# Designing a minibinder against yciN

A phenylalanine projects from a helix of yciN, a protein from Gammaproteobacteria, beside a strand and a long loop. This surface is the site for a 70-residue minibinder.

Target sequence: MSPEHQVNEEKRPISRQSLLVEANDIIKHHDDYLHGMVADSVEQKNGVLVFRGEFFLDENGIPTLKSTAVFNMFKHLAHVLSEKYYLVD

Starting binder: QTLIAEFRVKRRHVPSAARLLAARLRRAGSRPVTVERGRLADDGISATISVIDADDGLRYKLVLFAHRNQ

All structures and binding outcomes here are computational estimates, and none has been measured. Each variant is made from the running best and compared with it.

1. Would ordering E6D give me a better binder than I have now? No, it is predicted to be worse. In the binder's first strand, E6 forms salt bridges with target K45 and R52 and lies against V50. The shorter aspartate keeps R52 but loses K45, V50 and a backbone hydrogen bond to target G53, suggesting that reach matters here. E6 stays.

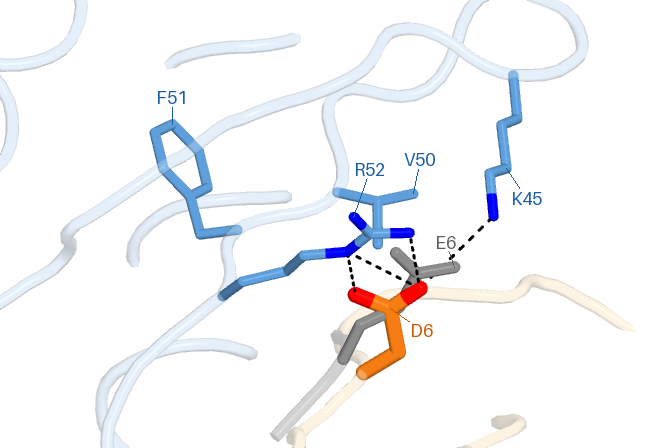
E6D beside target K45, V50, F51 and R52, with the old side chain gray, the new one orange and target residues blue. These views use one predicted model apiece and draw its polar contacts as dashes; some don't hold up in repeat predictions, and the text doesn't count them.

2. Does the binder bind the target better with F7I? No, predicted binding is far worse. F7, in the first strand, nestles among target F55, V70, F71 and F74. Isoleucine reaches only F55, the binder shifts, and backbone hydrogen bonds to target G53 disappear. The large ring probably anchors the strand in this hydrophobic cluster, and it is retained.

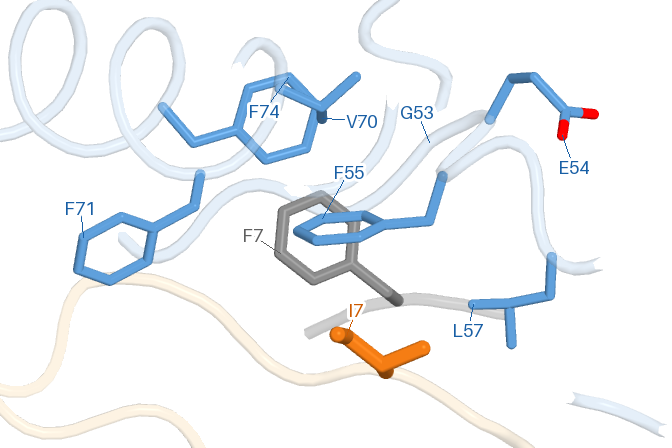
F7I among target residues including F55, V70, F71 and F74.

3. Does L21A weaken the interaction? No, the modelled interaction is essentially unaffected. L21, in the binder's helix, only grazes target F55 and P63, so little seems to be lost when alanine makes no lasting contact. The change is not carried forward.

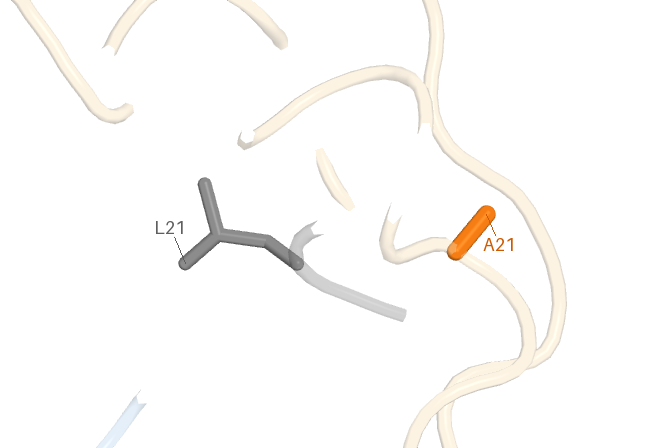
L21A, with the old binder overlaid on the new pose and no target residue near enough to draw.

4. Is A5V harmful or helpful to the complex? It is predicted to help. A5, in the first strand, touches target F74, and valine reaches F71 as well. Its extra methyl groups plausibly fill space beside these rings. Nearby contacts rearrange, with binder L3 moving from target V50 to A78 and H79. This variant becomes the running best.

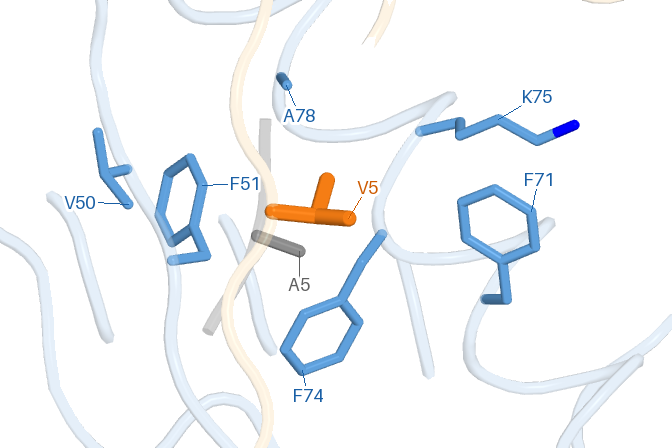
A5V with target V50, F51, F71, F74, K75 and A78.

5. Would ordering L3N, I4M and V9F together give me a better binder? No, the prediction is far worse. Beforehand, first-strand L3 meets target V48, A78 and H79, binder I4 meets target V50, and V9 in the following loop meets target F55 and L57. The variant cannot be placed reliably on the target, so there are no new contacts to show which change is responsible. All are dropped.

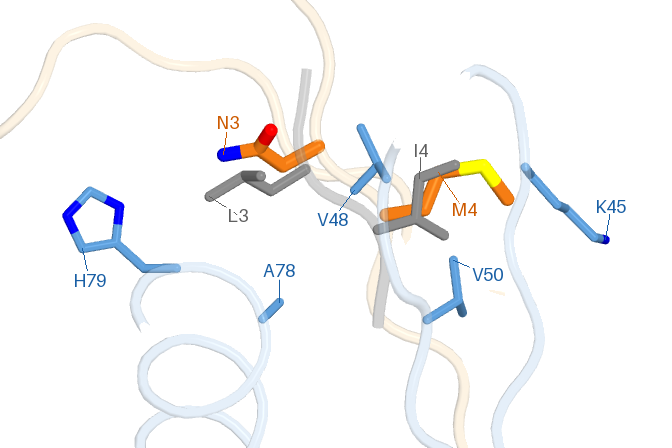
I4M and L3N with target K45, V48, V50, A78 and H79.

6. Does the binder bind better with S16R? Yes, predicted binding improves. S16, in the binder's helix, has no stable partner on the target. Arginine hydrogen-bonds to the backbone of target N60 and rests against I62, apparently spanning a gap that serine cannot. S16R joins A5V in the running best.

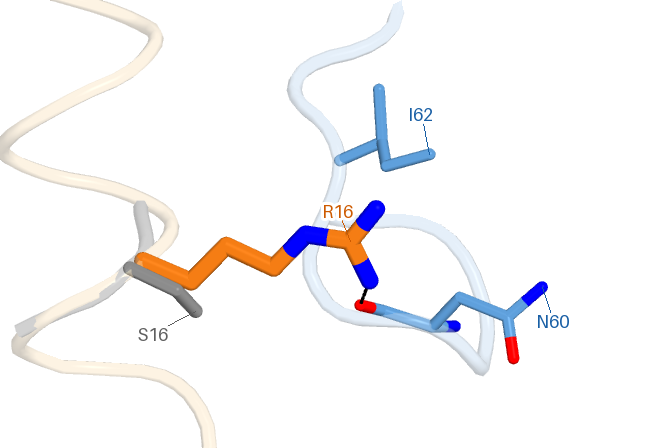
S16R with target N60 and I62.

7. Does F65Y weaken the interaction? No, the computed interaction is much the same. Either ring, projecting from the binder's fourth strand, lies against target R52, and the added hydroxyl finds no new partner. The running best keeps F65.

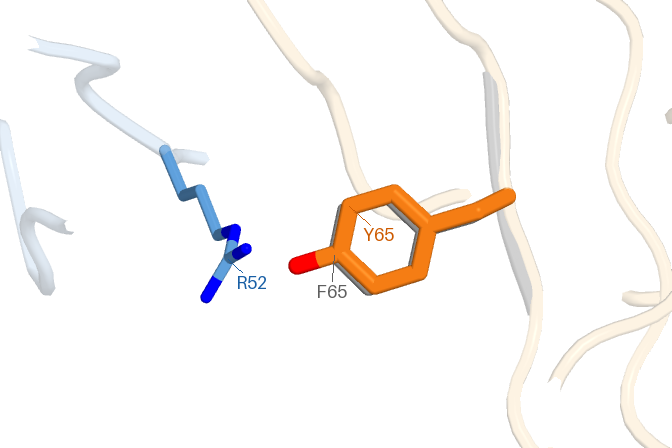
F65Y with target R52.

8. Is L20I harmful or helpful? Neither, as the prediction is roughly neutral. Leucine and isoleucine at this helix position both contact target I62 and P63, so this patch seems to accept either hydrophobic shape. L20 stays.

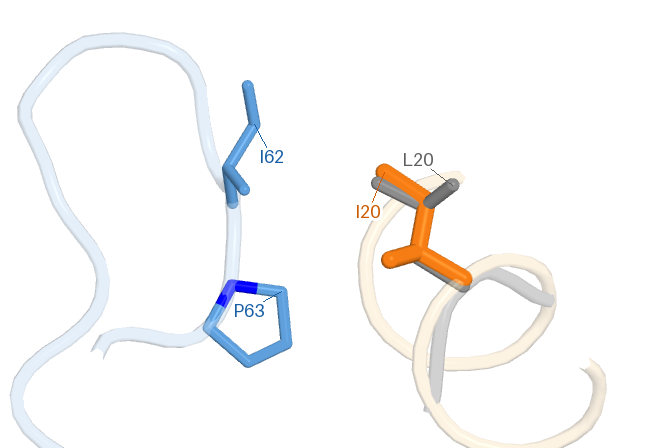
L20I with target I62 and P63.

9. Would ordering E6M give me a better binder? No, an equivalent one is expected. Methionine gives up the salt bridges to target K45 and R52, yet preserves the packing against V50 and R52 and the first strand's backbone bonds to target F51 and G53. Taken with E6D, this suggests that length and strand pairing count for more than charge. The running best is unchanged.

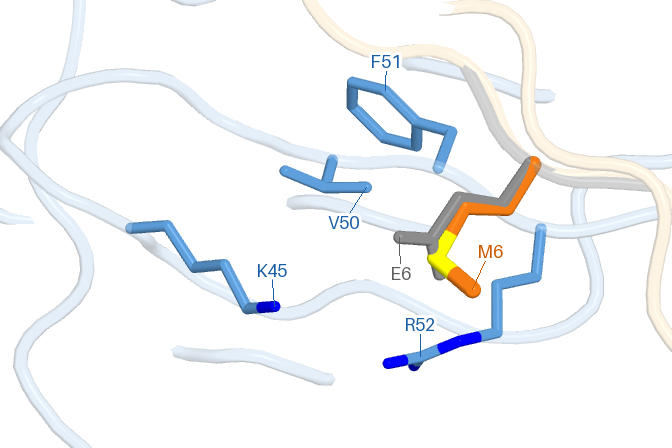
E6M with target K45, V50, F51 and R52.

10. Does the binder bind better with L25R? No, it is predicted to bind worse. L25, in the helix, just brushes target F71, and arginine makes no persistent contact. Neighbouring binder R24 also loses its hold on target P63. The cost may be indirect, with the new charge disturbing how the helix sits. The change is discarded.

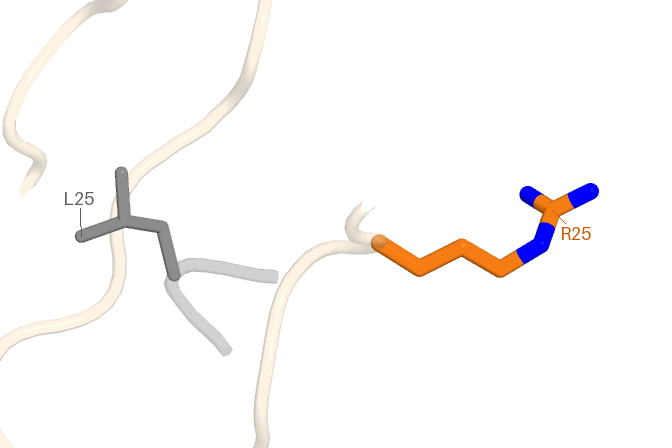
L25R, with the old binder superimposed on the new pose and no target residue within drawing range.

11. Does combining I4Y, R24Q and L64F weaken the interaction? Yes, the modelled interaction weakens. In the first strand, Y4 adds target K45 to the V48 and V50 contacts of isoleucine. In the fourth, F64 meets target F55 as leucine does. In the helix, Q24 loses arginine's hydrogen bond and packing with target P63 and only skims T68, while binder R16 slips off target I62. Those losses may outweigh the gain, but no single change can be blamed. None is kept.

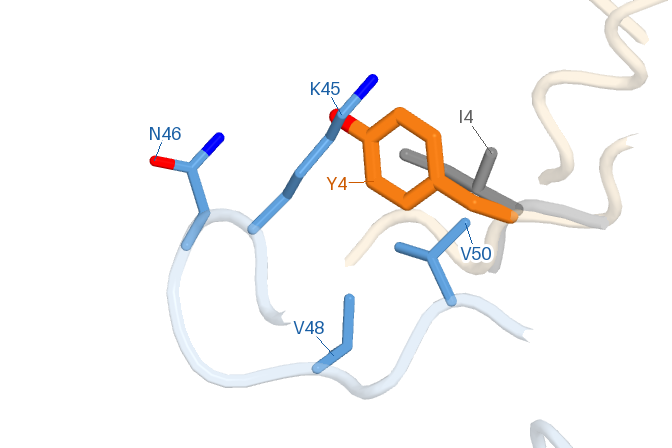
I4Y with target K45, N46, V48 and V50.

12. Is V9Y harmful or helpful? It is predicted to be very harmful. Tyrosine in this binder loop still touches target F55 and L57, as valine does, but binder E6 loses its backbone hydrogen bonds to target F51 and G53. A bulky ring may pry the paired strands apart, which would also fit the poor result for the variant containing V9F. V9 stays.

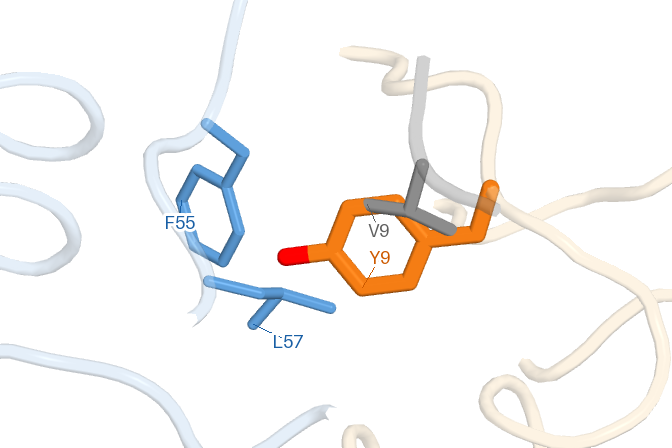
V9Y with target F55 and L57.

13. Would ordering L21T, V51F and Y60V together give me a better binder? Yes, a better one is predicted. In the third strand, F51 reaches target F71, whereas valine has no regular contact. In the fourth, V60 also meets F71, replacing tyrosine's contact with target K75. In the helix, T21 only grazes target F55, which leucine rests against in the running best. Binder D56 also gains a salt bridge to target K75. Fuller burial of F71 is a plausible explanation, though the credit belongs to the set. All three changes enter the running best.

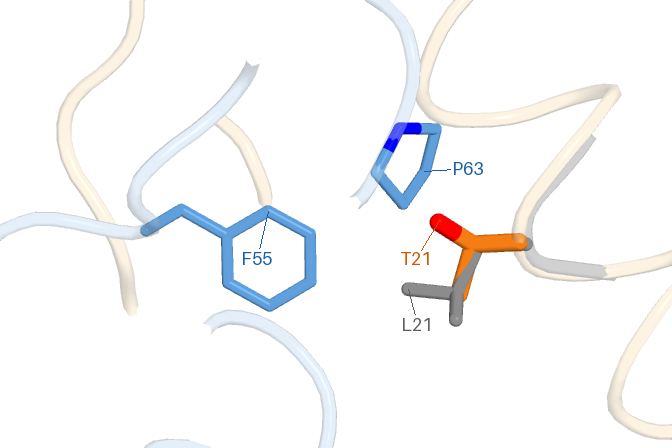
L21T with target F55 and P63.

14. Does the binder bind better with T2V? No, predicted binding is about the same. Near the beginning of the first strand, threonine and valine alike make only glancing contact with target V48. T2 is retained.

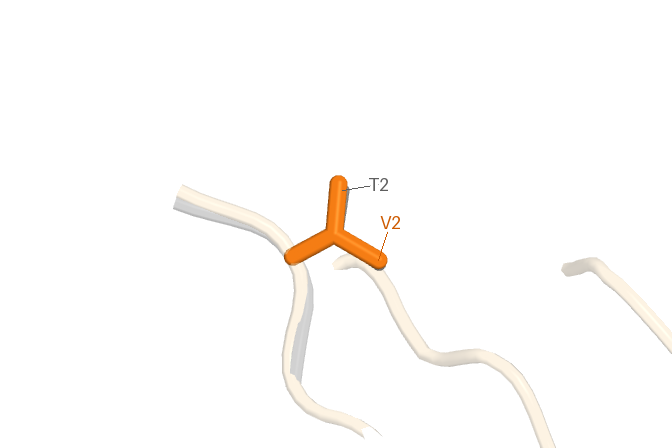
T2V, with no target residue close enough to show.

15. Does H13S weaken the interaction? No, the computed interaction is essentially unaffected. H13, in the helix, lies against target L57, N60 and G61 and hydrogen-bonds to the backbone of E59, while serine hardly reaches L57 and G61. The contacts do not explain why this loss is tolerated. The running best keeps H13.

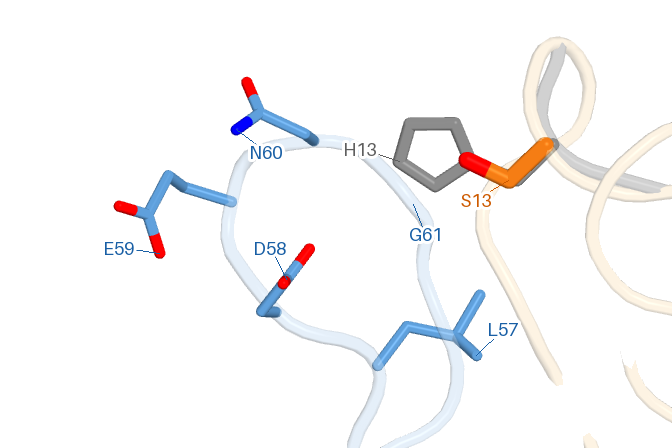
H13S with target L57, D58, E59, N60 and G61.

16. Is R24K harmful or helpful? Neither, according to the prediction. R24, in the helix, rests on target P63 and hydrogen-bonds to its backbone. Lysine bonds to target T68 instead, which may compensate. The change is not adopted.

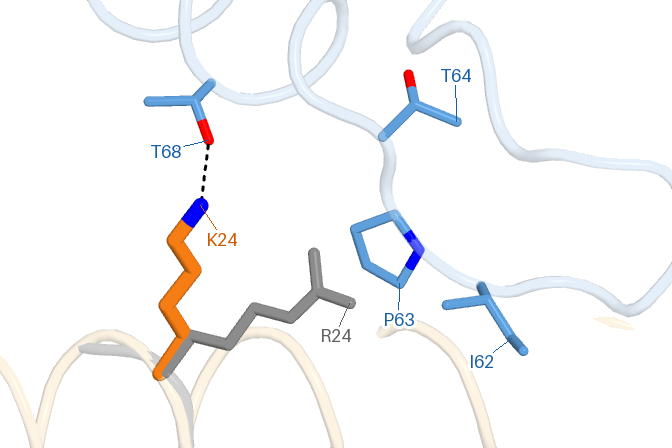
R24K with target I62, P63, T64 and T68.

The best design overall is variant 13, which carries A5V, S16R, L21T, V51F and Y60V. It is predicted to bind far better than the start, and its interface is modelled with confidence.

Final binder: QTLIVEFRVKRRHVPRAARLTAARLRRAGSRPVTVERGRLADDGISATISFIDADDGLRVKLVLFAHRNQ

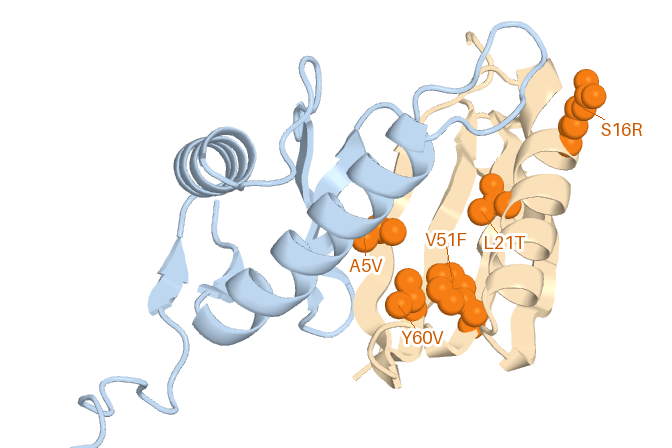
The whole final complex, with the target pale blue, the binder pale orange and side chains that differ from the start as orange spheres.

The predictions favor a binder whose first strand pairs with the backbone of target F51 and G53, with hydrophobic side chains covering target F55, F71 and F74. On the binder, that means an aromatic ring at position 7, valine at 5, a compact residue at 9 and a long side chain, charged or not, at 6. Binder F51 and V60, favored as a set with T21, add packing around target F71. Along the target's loop, the predictions favor arginine at binder position 16 and accept leucine or isoleucine at 20 and arginine or lysine at 24. They argue against shortening position 6, removing the ring at 7, adding a ring at 9 or placing arginine at 25.